# Tuning an antibody Fv against MoaD, edit by edit

A phenylalanine on a loop of the target is the landmark of this site, and both antibody chains reach it in the starting design. The target is MoaD, the small sulfur-carrying subunit of molybdopterin synthase. Every structure and outcome here reflects how a prediction model sees the interface, and none is an experimental measurement.

Target sequence: MTKIHIPTPLRQYTGKQADVQVKGGTVGDALSDLTVKHPDLRRHLYTEEGKLRSFVNVYLNDDDVRYLQKEATAIKDGDSISIVPSIAGGGN

Starting Fv: VH: QVQLQQSGPRLVRPSQTLSLTCAISGDSVSADYILWSWIRQSPSRGLEWLGRTVYGGSWRDDYAVSVKSRITVNPDTSRNQFTLQLNSVTPEDTALYYCARQGQIDVIPTGGFDYWGQGTLVTVSS VL: QSALTQPASVSGSPGQSITISCTGTSSDVGNLDEVSWYQQHPDKAPKVLLYEVSKRASGVSSRFSGSKSGNTASLTISGLQAEDQADYHCSSIDGRLRIVFGGGTKLTVL

Predicted starting complex, target first:
Amino acid sequence: MTKIHIPTPLRQYTGKQADVQVKGGTVGDALSDLTVKHPDLRRHLYTEEGKLRSFVNVYLNDDDVRYLQKEATAIKDGDSISIVPSIAGGGN
Amino acid sequence: QVQLQQSGPRLVRPSQTLSLTCAISGDSVSADYILWSWIRQSPSRGLEWLGRTVYGGSWRDDYAVSVKSRITVNPDTSRNQFTLQLNSVTPEDTALYYCARQGQIDVIPTGGFDYWGQGTLVTVSS
Amino acid sequence: QSALTQPASVSGSPGQSITISCTGTSSDVGNLDEVSWYQQHPDKAPKVLLYEVSKRASGVSSRFSGSKSGNTASLTISGLQAEDQADYHCSSIDGRLRIVFGGGTKLTVL
Repeated sequence: MTKIHIPTPLRQYTGKQADVQVKGGTVGDALSDLTVKHPDLRRHLYTEEGKLRSFVNVYLNDDDVRYLQKEATAIKDGDSISIVPSIAGGGN
Repeated sequence: QVQLQQSGPRLVRPSQTLSLTCAISGDSVSADYILWSWIRQSPSRGLEWLGRTVYGGSWRDDYAVSVKSRITVNPDTSRNQFTLQLNSVTPEDTALYYCARQGQIDVIPTGGFDYWGQGTLVTVSS
Repeated sequence: QSALTQPASVSGSPGQSITISCTGTSSDVGNLDEVSWYQQHPDKAPKVLLYEVSKRASGVSSRFSGSKSGNTASLTISGLQAEDQADYHCSSIDGRLRIVFGGGTKLTVL
């Protein structure tokens, strides 16, 4: 099982849970499982085309997945995923 | 209803600092994850995004590469406003300047600007 | 050159439909999944019409619609009216979350 940390303002859509346990082999699978468990989150994370919104940033442990394999990044049991509304472009 | 009211001088001499203010009503400059931007418009460049400030646990900013060395966007929570400072201006900085708010889905910003200031034409000339 | 290319001008007659294109010219602009469109009348600030390609902003007529195919987004205005005469701008988000505008399109209603 992998946990996803939910940013405070979105916790109203996860029954006020700060962390949600999810399954999946990739970051994308984990986010999909999250939105199956909590359907009201989907429109906040994904566009209608099914793409992760540009201002939604995802970390696997302490690493920004944009610099890994993005949603295809592999995960394993005990990993921690963080959803962070992205505020500024990376790379200063 | 959100409204953005701009103020500042309309004439600036070359090499000086251009300073503009955007006062916000109907919203807070420190509202979580709302991006407050400056955009300018000129006949030669069209609309050009300059930069933004945002609060999300801390203040963050981001600037267009073309002006990054000269620009600062600062929030002022006590006056509920944000400012543009553009240093070392030249006549090429002559433009109509707008402040604008990016729209959101809850706390997730979108790429669209849903509220704009009235615009300030700034001329850089001797 | 903008990373988003628009035609400089388009024209149409009242009652017709017109389409304005916005084409990404750099991989940094992505797949145009988050294109916005703005209407700007003379001496006025831009007003958002659409965001996320096809979602209409509050109070925007259903005569305005948006779509995309590949690296080209399109704004379509149906039932053209005299007050639609304005400049139209597209924007997108680049790979560093910065905003890129197209060069703008002047629509003339004849």

HC and LC mark residues of the binder's heavy and light chains, numbered sequentially along each chain rather than by an antibody scheme.

The phenylalanine is target F55, initially surrounded by HC L35, I108 and P109 and by LC I93 and L97. Nearby, target P85 and I87 offer more nonpolar surface, target R53 forms a salt bridge with LC E52, and CDR-H3 reaches the target's helical residues P9, Y13 and H44.

## LC K55R

LC K55, in CDR-L2, rests against target E48 and lies near the like charge of target R53. With arginine here, predicted binding is improved, and the variant becomes the current lead.

The arginine sits near target R43, another positive residue, so its own contacts do not explain the gain. Elsewhere, LC E34 settles against target F55 as HC L35 leaves it, HC I105 loses target H44, and HC D106 loses its hydrogen bond to target Y13.

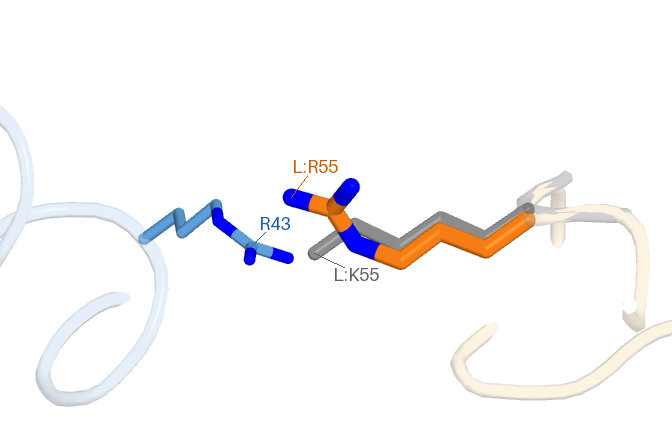
LC K55R beside target R43, with the old side chain in gray, the new one in orange and the target in blue. Here and below, any dashes link polar atoms that lie close in one sampled model; the discussion ignores those that don't recur across predictions.

## LC R96K

LC R96, in CDR-L3, reaches the target's glycine-rich tail in the starting design but has no lasting contact in the current lead. Changing it to lysine gives a large predicted loss.

The complex no longer has a reliable pose. The charge is preserved, and the contacts offer no explanation.

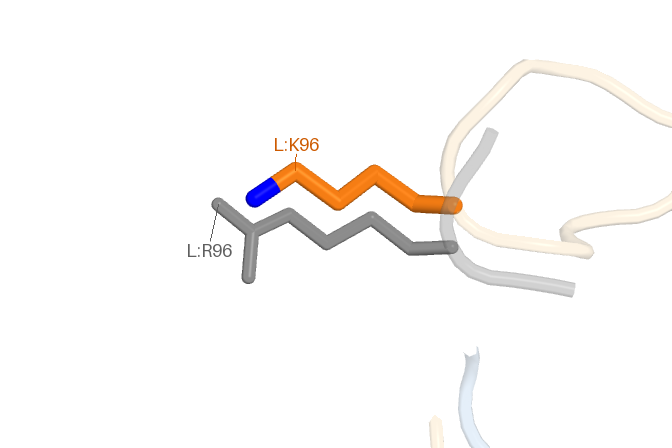
LC R96K, with no target residue near enough to draw.

## HC D32L, R52S and T110L

HC D32 in CDR-H1 grazes target T8, HC R52 in CDR-H2 has no consistent partner, and HC T110 in CDR-H3 brushes target R53 and F55. The variant scores far below the current lead.

No dependable binding mode emerges. Adding leucines while removing a long arginine may disturb the loops, but the blame cannot be assigned to one edit.

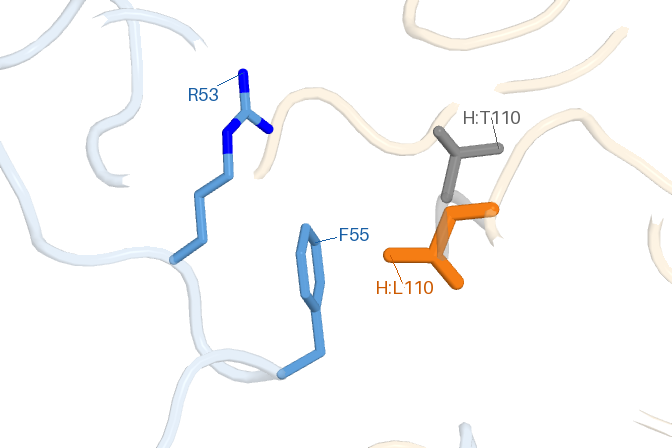
HC T110L with target R53 and F55.

## HC R60Y

HC R60, in CDR-H2, lies against target I87. The tyrosine variant is expected to be a much weaker binder.

The ring keeps target I87 and adds A88. HC D106 regains its hydrogen bond to target Y13 and HC V107 meets target L10, while LC E34 comes off target F55. These changes do not readily account for so large a loss, a reminder that added contacts need not make a better design.

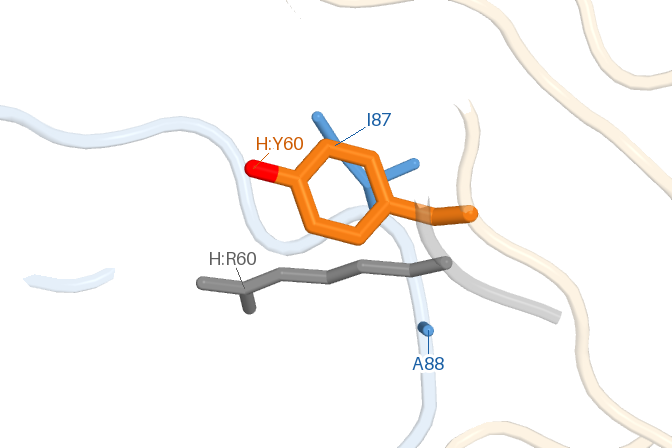
HC R60Y with target I87 and A88.

## HC G111L

HC G111, in CDR-H3, only skims target F55. With leucine in its place, the modelled interface deteriorates sharply.

The Fv cannot be placed with confidence. Glycine fits tight spaces and unusual backbone angles, and this loop may need either property.

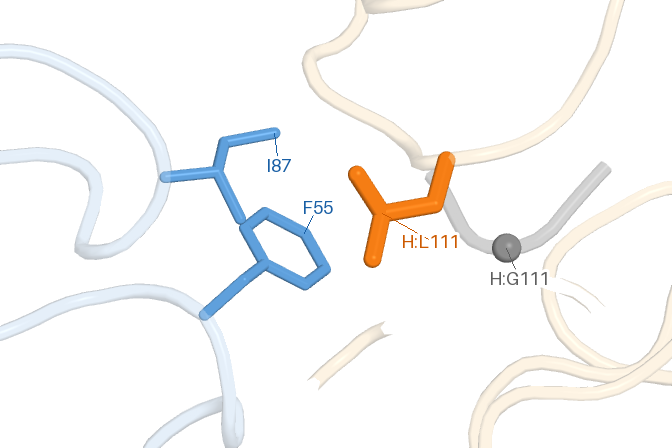
HC G111L with target F55 and I87.

## HC P109V

HC P109, also in CDR-H3, leans on target F55 and hydrogen bonds to target R53 through its backbone. Predicted binding is reduced with valine, so proline stays.

Valine preserves both interactions. The difference may lie in proline's ring, which restricts the backbone and could help hold the loop in shape.

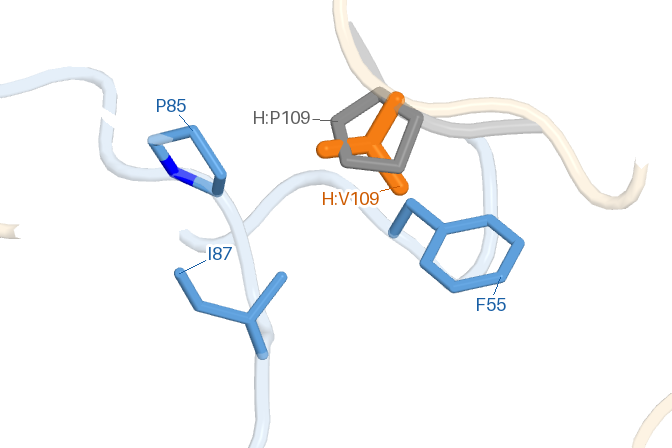
HC P109V with target F55, P85 and I87.

## LC E34D, I93M and R96L

LC E34 in CDR-L1 sits against target F55. In CDR-L3, LC I93 lightly touches target S54 and F55, and LC R96 has no stable contact. Together the edits bring a large predicted loss.

The pose becomes uncertain. A shorter acid and a longer, more flexible methionine might spoil the fit around target F55, though the lost positive charge could also matter.

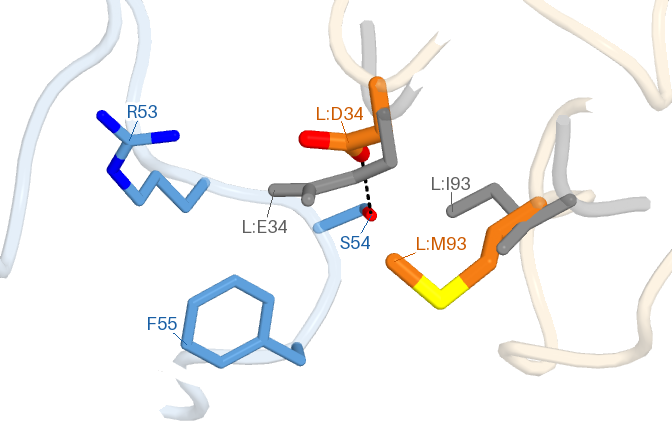
LC E34D and I93M with target R53, S54 and F55.

## HC R60H, Q102M and T110Q

HC R60 contacts target I87. In CDR-H3, HC Q102 just reaches target F55, and HC T110 grazes target R53 and F55. Predicted binding is greatly reduced.

There is no trustworthy pose to inspect. The result resembles that of HC R60Y, so a ring may be unwelcome at that position, but either CDR-H3 edit could also be responsible.

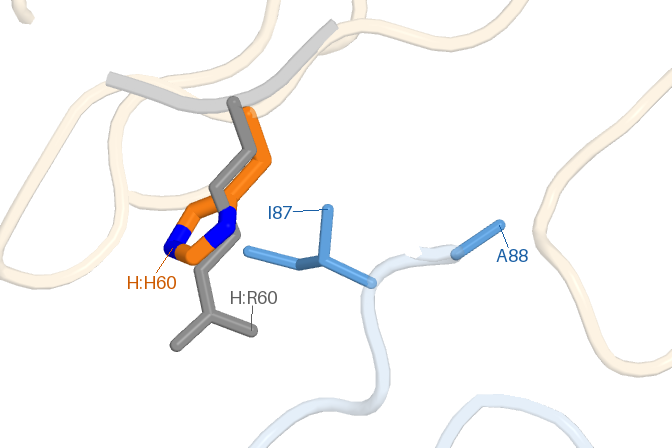
HC R60H with target I87 and A88, overlaid on the earlier pose.

## HC R60Y and I108L with LC E52F

HC R60 meets target I87, HC I108 in CDR-H3 nestles against target F55 and P85, and LC E52 in CDR-L2 pairs with target R53. This combination scores far below the current lead.

It yields no settled complex. Phenylalanine cannot make the glutamate's salt bridge, and leucine branches differently from isoleucine. However, HC R60Y is already damaging alone, so the cost of the other edits is unknown.

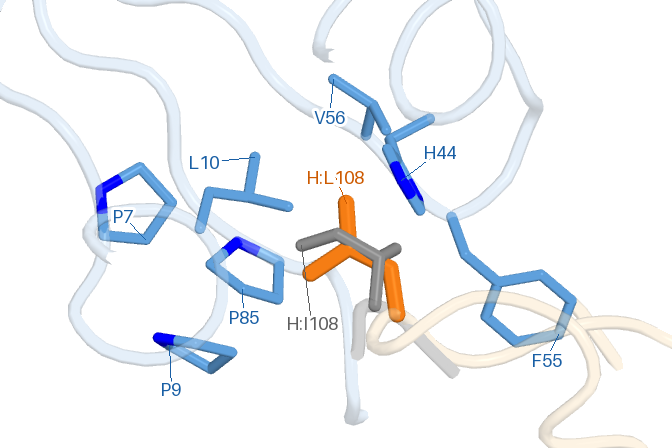
HC I108L among target P7, P9, L10, H44, F55, V56 and P85.

## HC Q104G and T110S with LC R96K

Neither HC Q104 in CDR-H3 nor LC R96 holds a regular contact, while HC T110 brushes target R53 and F55. The modelled interface improves, and all three edits join the current lead.

HC G104 still has no steady partner, HC S110 keeps the same light touch, and LC K96 just reaches target G89. New packing appears between HC V107 and target H44, HC P109 and target P85, and LC E52 and target R53. Smaller residues may let CDR-H3 settle closer, though no edit is isolated. LC R96K alone gives a large predicted loss, so its setting seems to matter.

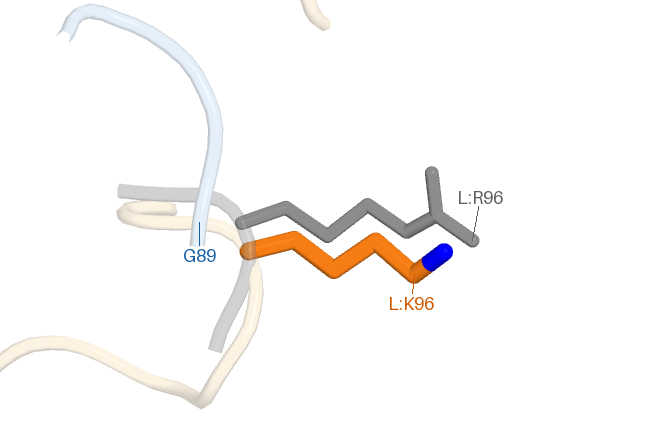
LC R96K with target G89.

## HC D106G

In the current lead, HC D106 in CDR-H3 forms a salt bridge with target R43. Removing its side chain gives a predicted gain, and the edit is carried forward.

The glycine backbone hydrogen bonds to target Y13, and the pose shifts. HC I105 now lies against target V56 and P85, and HC Y33 against target P9. In exchange, HC V107, I108 and P109 lose target H44, L10 and F55, respectively. A more pliable loop plausibly allows a fit worth more than the salt bridge.

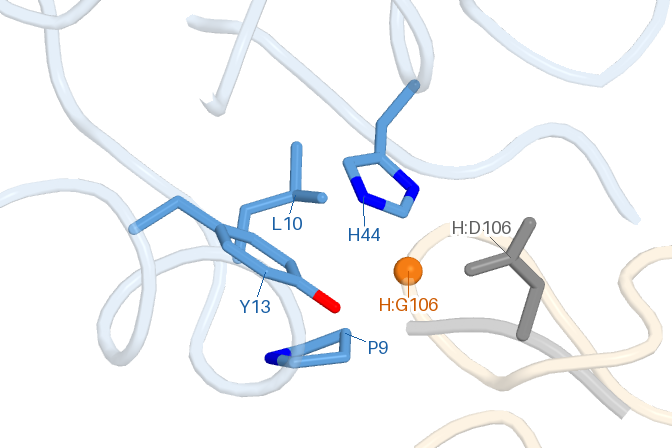
HC D106G with target P9, L10, Y13 and H44, the old binder overlaid on the new pose.

## HC G111A with LC I93T and G95S

LC I93 now presses on target F55, while neither HC G111 nor LC G95 in CDR-L3 keeps a target contact. This variant is expected to be a far weaker binder.

Its placement is unreliable. Threonine puts a hydroxyl where a nonpolar side chain meets the aromatic ring, and replacing glycines may strain the loops. Any of these could contribute.

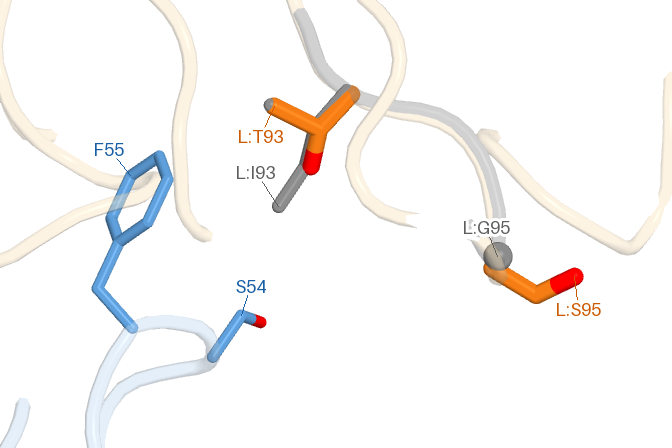
LC I93T and G95S with target S54 and F55, overlaid on the earlier pose.

## HC I105F and G106R with LC E52R

HC I105 fits against target R53, V56 and P85, HC G106 bonds to target Y13, and LC E52 now bridges to both target R43 and R53. The result is a large predicted loss.

No convincing pose remains. Reversing the charge that faces those arginines probably causes repulsion, and the bulkier CDR-H3 residues may not fit, but the effects cannot be separated.

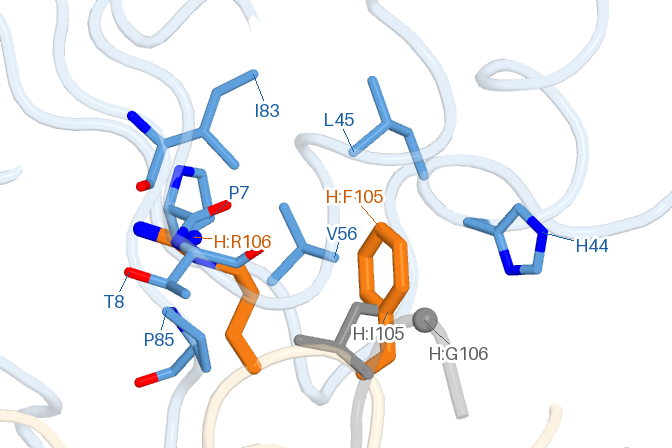
HC I105F and G106R with target P7, T8, H44, L45, V56, I83 and P85, overlaid on the earlier pose.

## HC R52M

HC R52 now hydrogen bonds to the backbone of target I87. With methionine, predicted binding is sharply reduced.

Methionine touches target I87 but cannot donate that bond. In the framework, HC W49 picks up target G89 and G90, and HC D62 bonds to the target G90 backbone. Meanwhile, HC I105 loses target V56 and LC L97 loses target S86. Contacts with a probably flexible tail seem poor compensation.

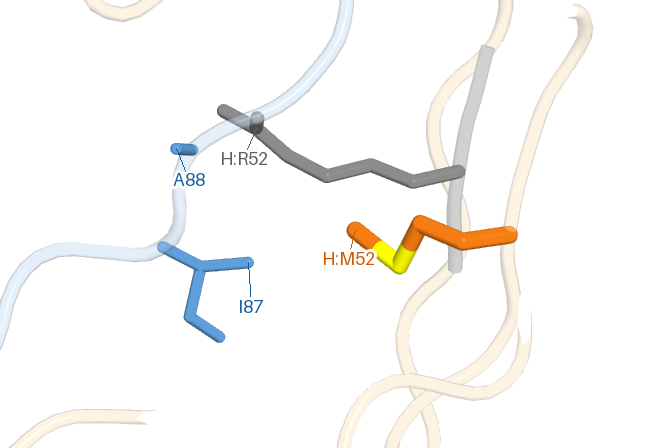
HC R52M with target I87 and A88.

## LC E34Q

LC E34 forms a salt bridge with target R53 while resting on target F55. The glutamine variant scores far below the current lead.

The pose is no longer well defined. Glutamine has nearly the same shape but no charge, which suggests that attraction to target R53 is important here.

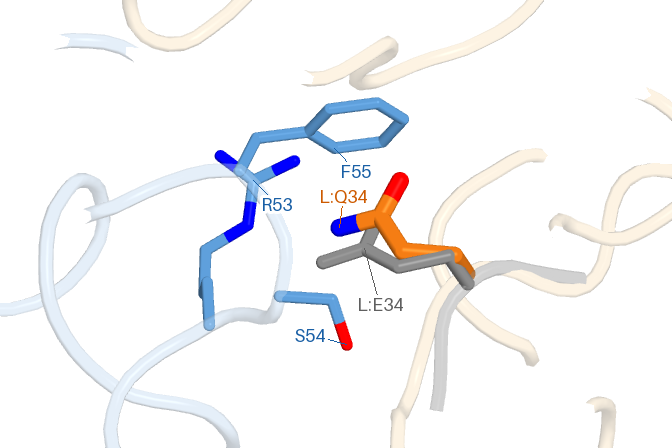
LC E34Q with target R53, S54 and F55, overlaid on the earlier pose.

## The resulting design and the target's preferences

The best design carries HC Q104G, D106G and T110S with LC K55R and R96K. It scores far above the starting Fv, and its interface is predicted with confidence.

Final Fv: VH: QVQLQQSGPRLVRPSQTLSLTCAISGDSVSADYILWSWIRQSPSRGLEWLGRTVYGGSWRDDYAVSVKSRITVNPDTSRNQFTLQLNSVTPEDTALYYCARQGGIGVIPSGGFDYWGQGTLVTVSS VL: QSALTQPASVSGSPGQSITISCTGTSSDVGNLDEVSWYQQHPDKAPKVLLYEVSRRASGVSSRFSGSKSGNTASLTISGLQAEDQADYHCSSIDGKLRIVFGGGTKLTVL

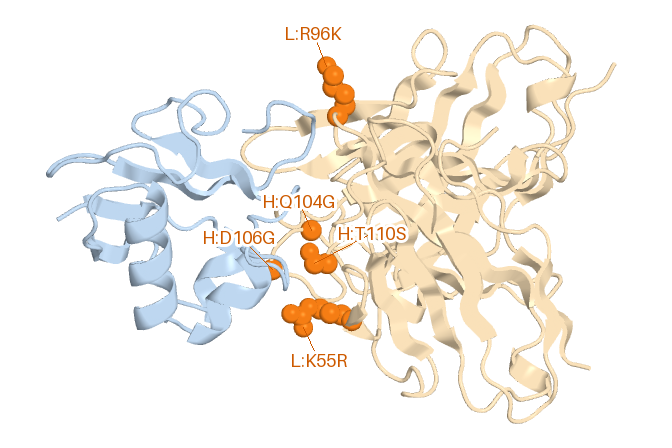
The whole final complex, with the target in pale blue, the binder in pale orange and side chains that differ from the start as orange spheres.

The predictions favor acids facing target R53, supplied by LC E34 and E52, with the latter also reaching target R43 and HC S110 adding a hydrogen bond to target R53. They favor nonpolar side chains over the neighboring patch: LC I93 and L97 on target F55, HC I105 on target V56 and P85, HC Y33 on target P9 and P85, and HC V54 on target I87. Arginine at HC 52 provides a donor for the target I87 backbone.

In CDR-H3, the favored pattern is glycine at HC 106, with small residues at HC 104 and 110 supported only as part of a combination. Where tested singly, HC P109, G111 and R60 each fare better than their replacements. The predictions argue against removing negative charge near target R53, adding bulk at HC 111, or putting a ring at HC 60. They also warn against treating a conservative edit, or a position with little target contact, as automatically safe.